# Shaping a nanobody against a DUF4440 domain-containing protein

The surface this nanobody covers on its target, a DUF4440 domain-containing protein, consists mostly of beta strands, with contributions from a helix and a loop. The strands present acidic side chains along with an arginine and a tryptophan, while the loop offers a hydrophobic leucine and phenylalanine.

Target sequence: MLYQSPADFCVEYAKAHSRTRSDLFGAVSTLEEVTVVSETPDTARVEALWFTYGHEPESGYYDVLERTAFVLVKRYDGWRLHSEEDVGYE

Starting nanobody: DVQLVESGGGLVQPGGSLRLSCVASGFTFSDYRMGWVRQAPGKGLEWVSEISIRGITDYADSVKGRFAISRDNAKNTLYLQMNRLKPEDTAVYYCARGEGPGFRYDYAGQGTQVTVSS

The two are predicted to dock like this:
């Protein structure tokens, strides 16, 4: 998928994740923010911050803020998603 | 519409091997991390393995060294090679699309049955 800029990726990501989501294991996640955290002429790092909560059968309610990083690379025809990684807590 | 269709399950003796496939449609497969989850009879879902968009793999301790996840983005297909199968691997195996942080998945297929029994 091609994007016109790293900021455009953030806009499209936020649109796709504008609603609270449930996963297969019953956890509920809400996208808190997605921002360009660094950019060069041909690469960019974007970070998405999620608030996730759920209920474990034995330990009960839990919540956590989780961060995912994306690397975008510039091609001749636009920006493309190159990688995604789980960054963990901050 | 997101669709994930698993295949390749079956009955196999302990020590045997199976290769599961999952064909994806309705989304840009190469932009998503993908995983396998399983459900043994009478138990909840258990995470098995994940492969990132760059091809970095991760495995549950119980299958590490025996299972190998892979993807073919040109064919929109996810694979799970399962070797040295044990009775405890008996489960319905689901292909799952990664969404959100960590081991979060928003869609799964209908599953394919793997039965390991003598």
């Amino acid at each position: 998928m091609l994007y016109q800029s790293p900021a455009d990726f953030c806009v499209e990501y936020a649109k796709a994740h504008s609603r609270t989501r449930s996963d297969l294991f019953g956890a509920v996640s809400t996208l808190e923010e997605v921002t360009v955290v660094s950019e060069t002429p041909d690469t960019a790092r974007v970070e998405a911050l999620w608030f996730t909560y759920g209920h474990e059968p034995e330990s009960g309610y839990y919540d956590v803020l989780e961060r995912t990083a994306f690397v975008l690379v510039k091609r001749y025809d636009g920006w493309r998603l190159h990688s995604e990684e789980d960054v963990g807590y901050e | 519409d997101v669709q994930l269709v698993e295949s390749g399950g079956g009955l196999v003796q302990p020590g045997g091997s199976l290769r599961l496939s999952c064909v994806a449609s309705g989304f840009t497969f190469s932009d998503y991390r993908m995983g396998w989850v399983r459900q043994a009879p009478g138990k909840g879902l258990e995470w098995v393995s994940e492969i990132s968009i760059r091809g970095i793999t991760d495995y549950a301790d119980s299958v590490k060294g025996r299972f190998a996840i892979s993807r073919d983005n040109a064919k929109n297909t996810l694979y799970l090679q399962m070797n040295r199968l044990k009775p405890e691997d008996t489960a319905v195996y689901y292909c799952a699309r990664g969404e959100g942080p960590g081991f979060r998945y928003d869609y799964a297929g209908q599953g394919t049955q793997v039965t390991v029994s003598s």

Numbering is sequential along each chain and follows no antibody scheme. At the start, binder Arg33, Arg104 and Asp106 form salt bridges with target Glu84, Glu66 and Arg21, respectively. Binder Val37, Leu45, Tyr105 and Ala108 gather around target Leu24 and Phe25, and CDR2 lies against the target strand from Leu81 to Ser83.

Each step changes the binder and compares it with the template, the best design so far. All structures and outcomes here are computer predictions, and none has been measured.

## 1. What happens on changing arginine 33 to glutamine, proline 101 to threonine and arginine 104 to glutamate?

The variant is predicted to bind far more weakly, so the starting design remains the template. There, binder Arg33 and Arg104 pair with target Glu84 and Glu66, and Pro101 rests on target Trp50 and Glu66. The variant cannot be placed reliably. Removing two positive charges and adding a negative one probably suits this acidic surface poorly, though no single change can be blamed.

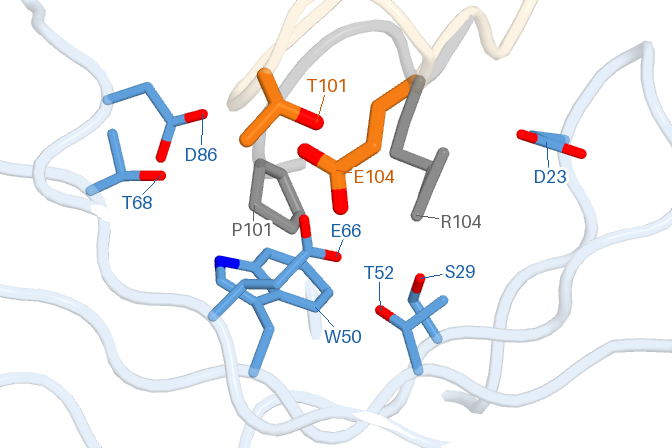
Glu104 and Thr101 overlaid on the template's pose near target Asp23, Trp50 and Glu66, with old side chains gray, new ones orange and target residues blue. Here and below, any dashes link polar atoms that lie close in one sampled model; the text follows the consensus of the predictions, so the two can differ.

## 2. What comes of aspartate 31 to methionine, glycine 100 to glutamine and proline 101 to tyrosine?

Predicted affinity is much lower, and the changes are dropped. In the template, Asp31 contacts target Leu81, while Gly100 grazes target Trp50, Thr68 and Glu84. Larger residues at 100 and 101 might crowd or reshape the binder's loop, but with three changes and no dependable pose, the cause stays open.

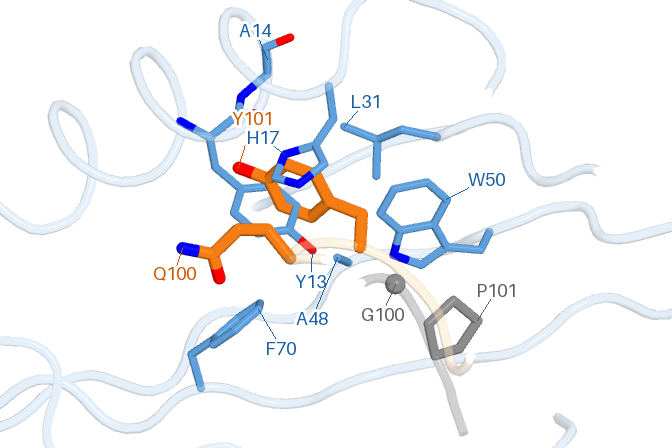
Tyr101 and Gln100 overlaid on the template's pose, with target Tyr13, His17, Trp50 and Phe70.

## 3. How do arginine 54 to asparagine and phenylalanine 103 to arginine fare?

The predicted effect is positive, and both changes enter the template. In CDR2, Arg54 lies against target His82 and Ser83, which the shorter Asn54 only brushes. Binder position 103 makes little contact with target Asp23 and Phe25 before or after. An arginine near Asp23 may help electrostatically, but the contacts do not explain the gain.

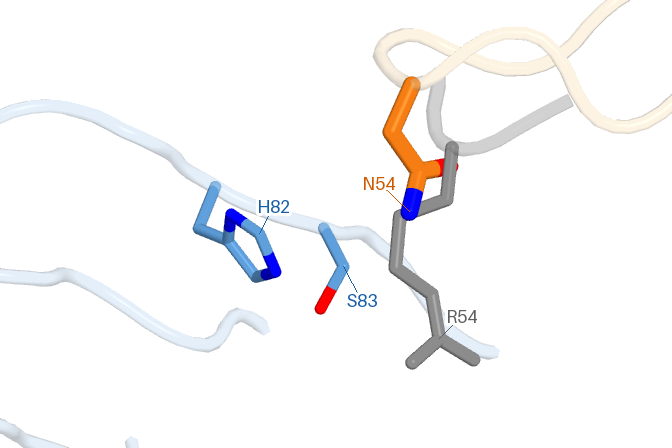
Arginine 54 to asparagine beside target His82 and Ser83.

## 4. What does proline 101 to arginine do?

This design is predicted to bind more tightly and becomes the template. Binder Arg101 gives up proline's contact with target Trp50 but stays against target Glu66 and adds a salt bridge to it, a likely source of the gain. Elsewhere, binder Tyr105 picks up target Phe25, and binder Arg104 loses its packing against target Asp23.

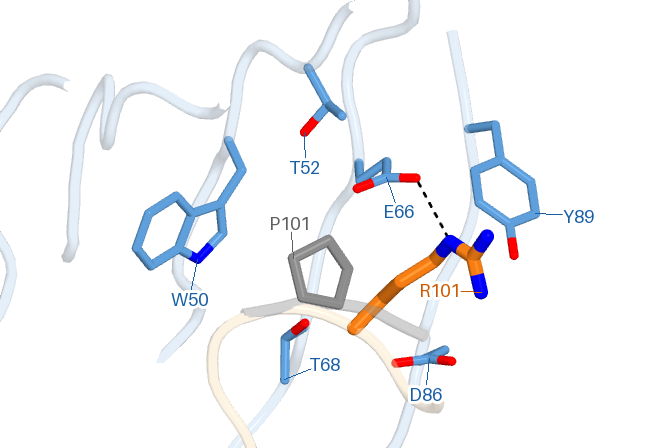
Proline 101 to arginine among target Trp50, Glu66, Thr68 and Asp86.

## 5. What follows from glutamate 99 to aspartate?

Predicted affinity falls sharply, so the template keeps Glu99. That residue hydrogen-bonds to target His17, lies against target Trp50 and forms a salt bridge with target Arg21. Aspartate has the same charge but is one carbon shorter, and merely skims target Tyr13 and Trp50. Reach appears to matter here, and new hydrogen bonds elsewhere, to target His82 and Thr68, do not compensate.

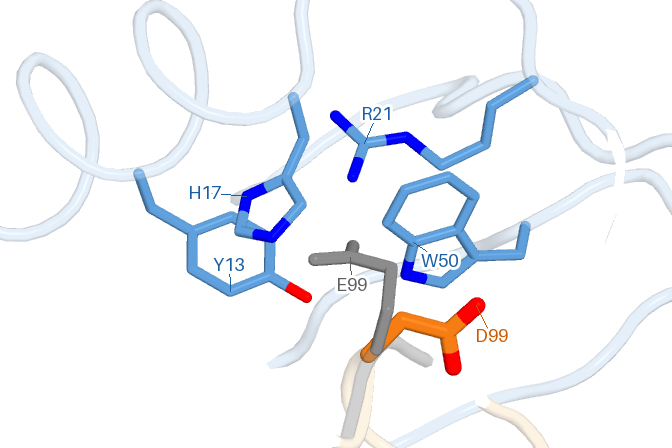
Glutamate 99 to aspartate with target Tyr13, His17, Arg21 and Trp50.

## 6. How about glutamate 99 to tryptophan with arginine 104 to asparagine?

The pair is predicted to bind more weakly and is set aside. Binder Trp99 covers target His17, Arg21 and Trp50 without glutamate's hydrogen bond or salt bridge. Binder Asn104 touches target Asp23, whereas Arg104 pairs with both that residue and target Glu66. The lost charge pairs plausibly outweigh a new hydrogen bond from binder Tyr107 to target Arg21.

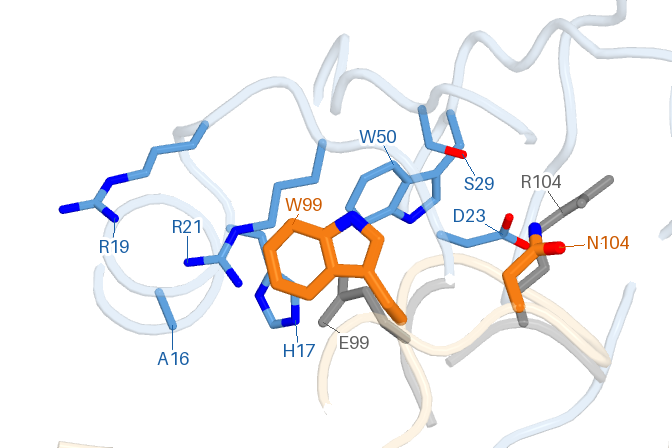
The changes to Trp99 and Asn104, with target His17, Arg21, Asp23 and Trp50.

## 7. What is the effect of arginine 33 to asparagine and tyrosine 107 to isoleucine?

The predicted effect is strongly negative, and the template stands. No reliable complex emerges. Binder Tyr107 has only glancing contact with target Leu24, so suspicion falls on CDR1, where a short, neutral asparagine cannot replace the salt bridge to target Glu84. A contribution from position 107 remains possible.

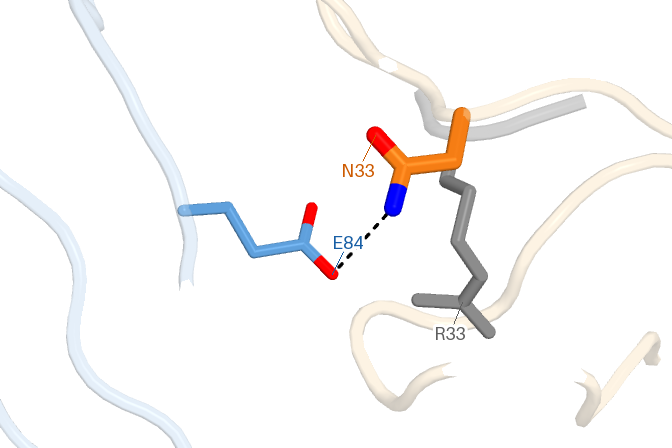
Arginine 33 to asparagine with target Glu84.

## 8. How does tyrosine 105 to isoleucine fare?

Binding is predicted to be far weaker, so Tyr105 stays. This binder residue rests on target Leu24 and Phe25, and its backbone hydrogen-bonds to that of Leu24. The isoleucine variant has no trustworthy pose, suggesting that hydrophobic character alone is insufficient here.

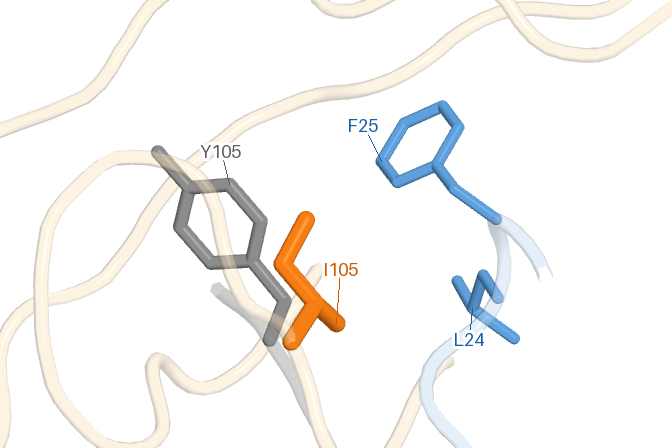
Tyrosine 105 to isoleucine beside target Leu24 and Phe25.

## 9. What about tyrosine 105 to leucine?

Predicted affinity is again much lower, and the template is unchanged. The fit against target Leu24 and Phe25 can no longer be modelled with confidence. Leucine lacks isoleucine's branch next to the backbone, so that branch cannot explain both results. This template may depend on the flat aromatic ring.

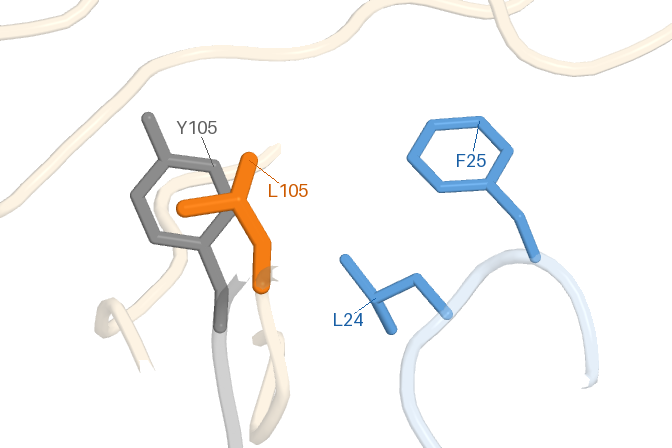
Tyrosine 105 to leucine beside target Leu24 and Phe25.

## 10. What does aspartate 31 to arginine do?

The variant is predicted to bind much more weakly and is discarded. In the current template, Asp31 of CDR1 hydrogen-bonds to target Tyr3 and contacts target Leu81. A long, positive side chain may not fit where the short acid sits, although the variant's placement is too uncertain to tell. Evidently, added positive charge is not favored everywhere.

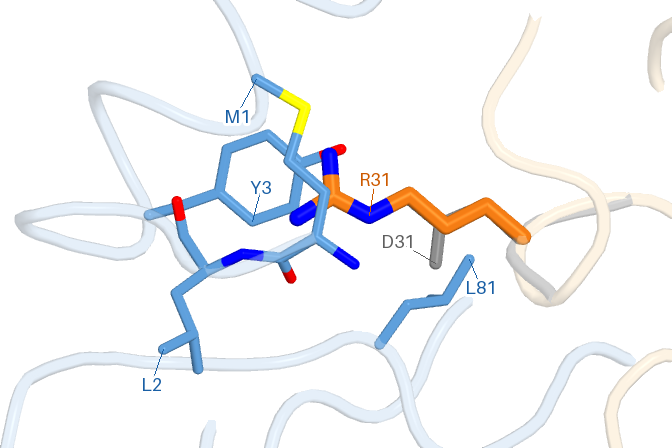
Aspartate 31 to arginine overlaid on the template's pose, near target Met1, Tyr3 and Leu81.

## 11. What comes of arginine 33 to methionine and arginine 101 to leucine?

The predicted effect is heavily negative, and both arginines stay. They form salt bridges with target Glu84 and Glu66, respectively, which hydrophobic replacements cannot do. The variant finds no convincing pose, perhaps because it would cover these acids while removing their partners.

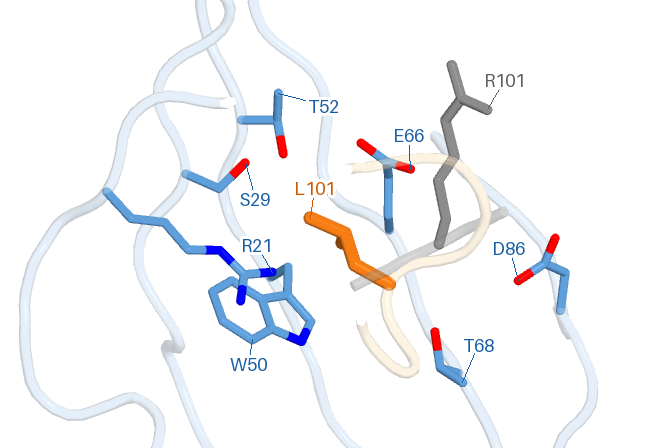
Arginine 101 to leucine with target Trp50, Glu66 and Asp86.

## 12. What happens with arginine 101 to histidine?

Predicted affinity is lower, so the template retains Arg101. Binder His101 contacts target Glu66, Arg67 and Asp86 but makes no salt bridge, as expected of a mostly neutral ring. Binder Arg104 gains contact with target Thr52, while binder Tyr105 loses target Phe25. The wider contact seems not to repay these losses.

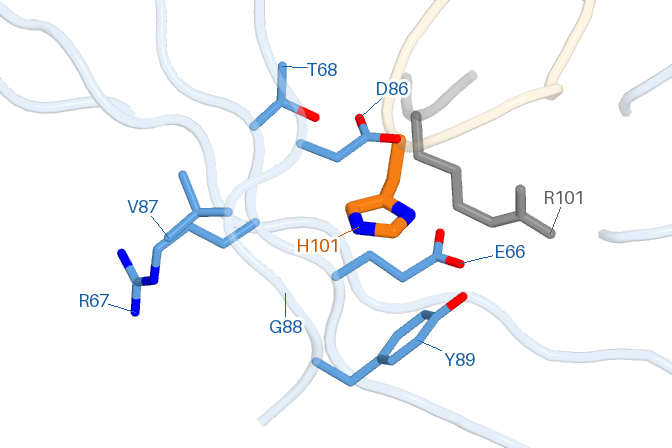
Arginine 101 to histidine with target Glu66, Arg67 and Asp86.

## 13. How does tyrosine 105 to asparagine compare?

It is predicted to bind far more weakly and is not kept. No dependable pose remains, and a small amide is probably a poor substitute for a ring against target Leu24 and Phe25. In this template, polar and aliphatic replacements have fared alike.

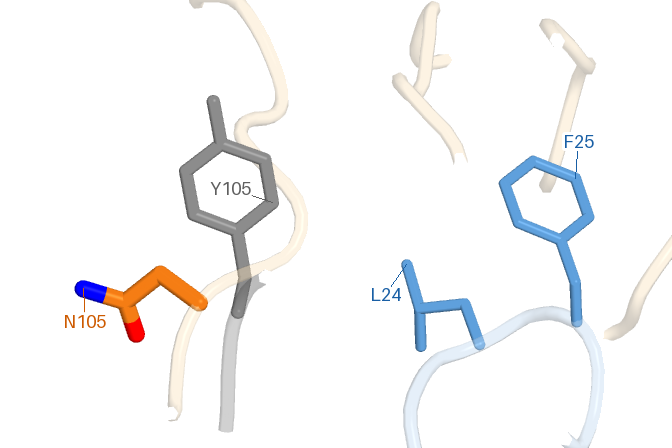
Tyrosine 105 to asparagine beside target Leu24 and Phe25.

## 14. What follows from glutamate 99 to tyrosine, arginine 101 to tyrosine and tyrosine 105 to serine?

The design is predicted to bind far more tightly, and all three changes enter the template. Binder Tyr99 gives up the hydrogen bond to target His17 and the salt bridge to target Arg21. It instead lies across target Arg21, Asp23, Ser29 and Trp50, hydrogen-bonding to Ser29, while binder Tyr32 now contacts target His17.

Binder Tyr101 trades its predecessor's salt bridge for broad contact with target Glu66, Arg67, Thr68, Asp86, Gly88 and Tyr89. Binder Ser105 loses target Phe25 but preserves the packing and backbone hydrogen bond with target Leu24.

Tyrosine's flat ring and polar tip plausibly suit these partly charged strands, and the new contacts may make a ring at 105 dispensable. The gain belongs to the combination, however: Tyr101 also appears in step 2, with different companions and the opposite result.

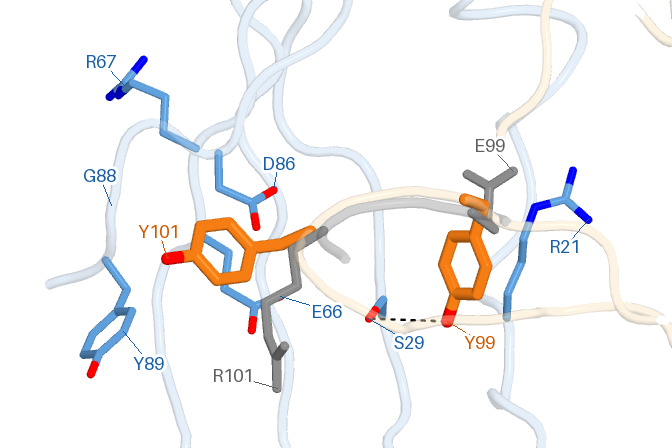
The changes to Tyr99 and Tyr101, with target Arg21, Ser29, Glu66, Asp86 and Tyr89.

## 15. How about asparagine 54 to arginine with tyrosine 101 to glycine?

The predicted effect is negative, and the template holds. Binder Arg54 extends asparagine's contact with target Ser83 to Leu81 and His82, hydrogen-bonding to the latter's backbone. Binder Gly101, however, scarcely reaches target Trp50 and Glu66. CDR1 also exchanges contacts with target Met1, Tyr3 and Leu81 for target Ala16. Losing the ring is the likeliest cost.

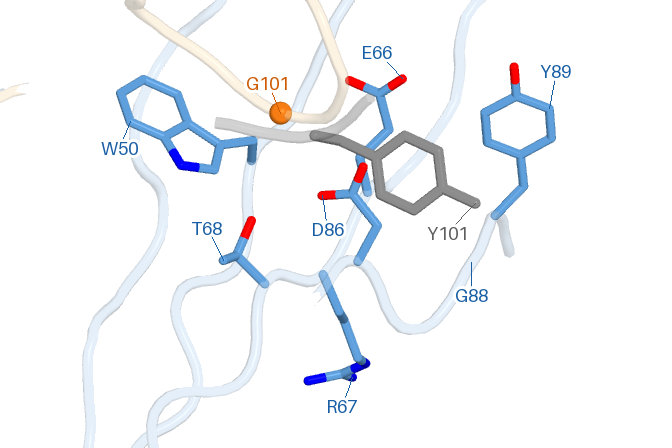
Tyrosine 101 to glycine with target Trp50, Glu66, Asp86 and Tyr89.

## 16. What is the effect of tyrosine 101 to glycine and serine 105 to tyrosine?

Predicted affinity is much lower, and neither change is kept. Binder Gly101 retains only faint contact with target Glu66, Thr68 and Asp86, while binder Tyr105 simply repeats serine's interactions with target Leu24. Binder Ile53 gains contact with target Glu84, and binder Gly100 a backbone hydrogen bond to target Thr68. Together with step 15, the result points to Tyr101 as important, though neither step isolates it.

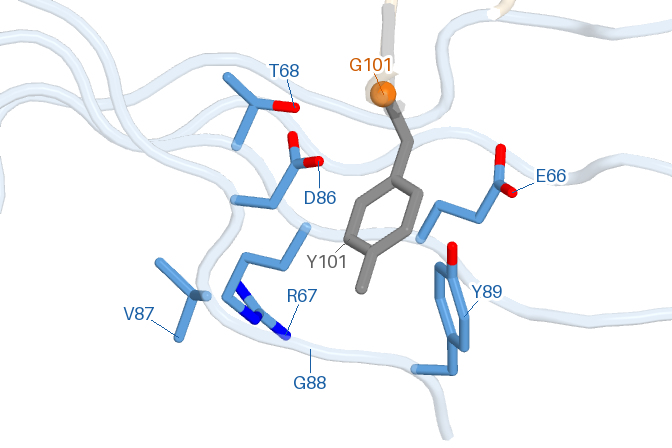
Tyrosine 101 to glycine with target Glu66, Thr68, Asp86 and Tyr89.

## 17. How do tyrosine 32 to histidine, glycine 100 to leucine and tyrosine 101 to proline fare?

The variant is predicted to bind far more weakly, leaving the template in place. It has no reliable pose. The changes alter the binder ring that meets target His17, remove the one spanning target Glu66 and Tyr89, and add bulk at 100. As in step 2, losing glycine may strain the loop, but the causes cannot be separated.

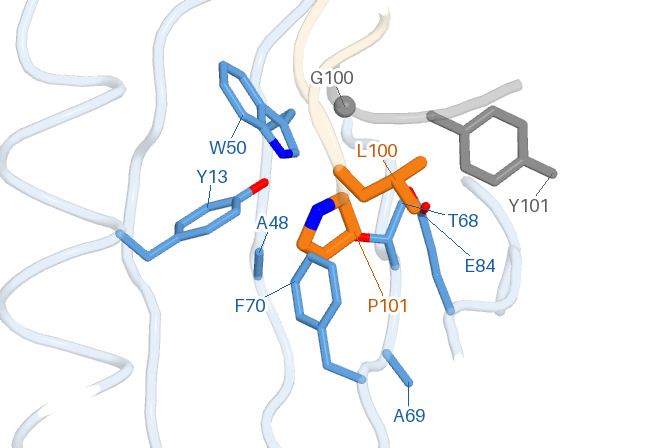
Pro101 and Leu100 overlaid on the template's pose, with target Tyr13, Trp50, Thr68 and Glu84.

## What this target wants from a binder

The best design is the one from step 14, predicted to bind far more tightly than the start. It carries Asn54, Tyr99, Tyr101, Arg103 and Ser105.

Final nanobody: DVQLVESGGGLVQPGGSLRLSCVASGFTFSDYRMGWVRQAPGKGLEWVSEISINGITDYADSVKGRFAISRDNAKNTLYLQMNRLKPEDTAVYYCARGYGYGRRSDYAGQGTQVTVSS

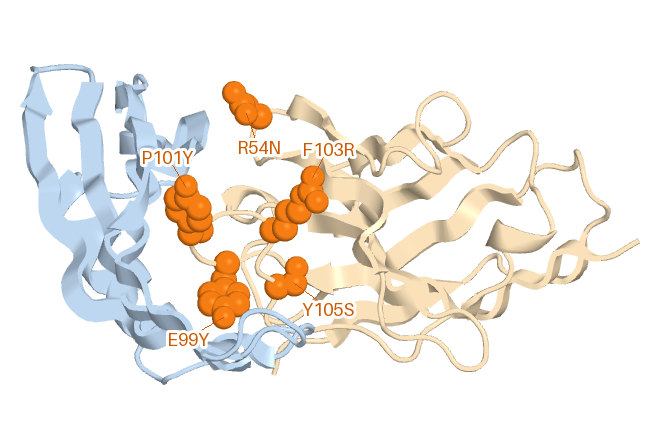
The final complex, with the target pale blue, the binder pale orange and side chains that differ from the start as orange spheres.

The predictions favor broad side chains over the target's strands: tyrosines at binder positions 99 and 101, accompanied by serine at 105, whose backbone pairs with target Leu24. Around them, they favor complementary charges, with binder Arg33 facing target Glu84 and binder Arg104 facing target Asp23 and Glu66. Binder Asp31 supplies a hydrogen bond to target Tyr3.

Other contacts persist but are untested. Binder Asp106 pairs with target Arg21, binder Ile53 covers target Leu81 to Ser83, and binder Val37, Leu45 and Ala108 meet the hydrophobic loop.

The predictions disfavor arginine at binder position 31, aspartate at 99, and combinations that remove Arg33 or Arg104, enlarge Gly100 or strip the ring from 101. They also disfavor isoleucine, leucine or asparagine at 105 alongside Glu99 and Arg101, so positions 99, 101 and 105 are best judged together.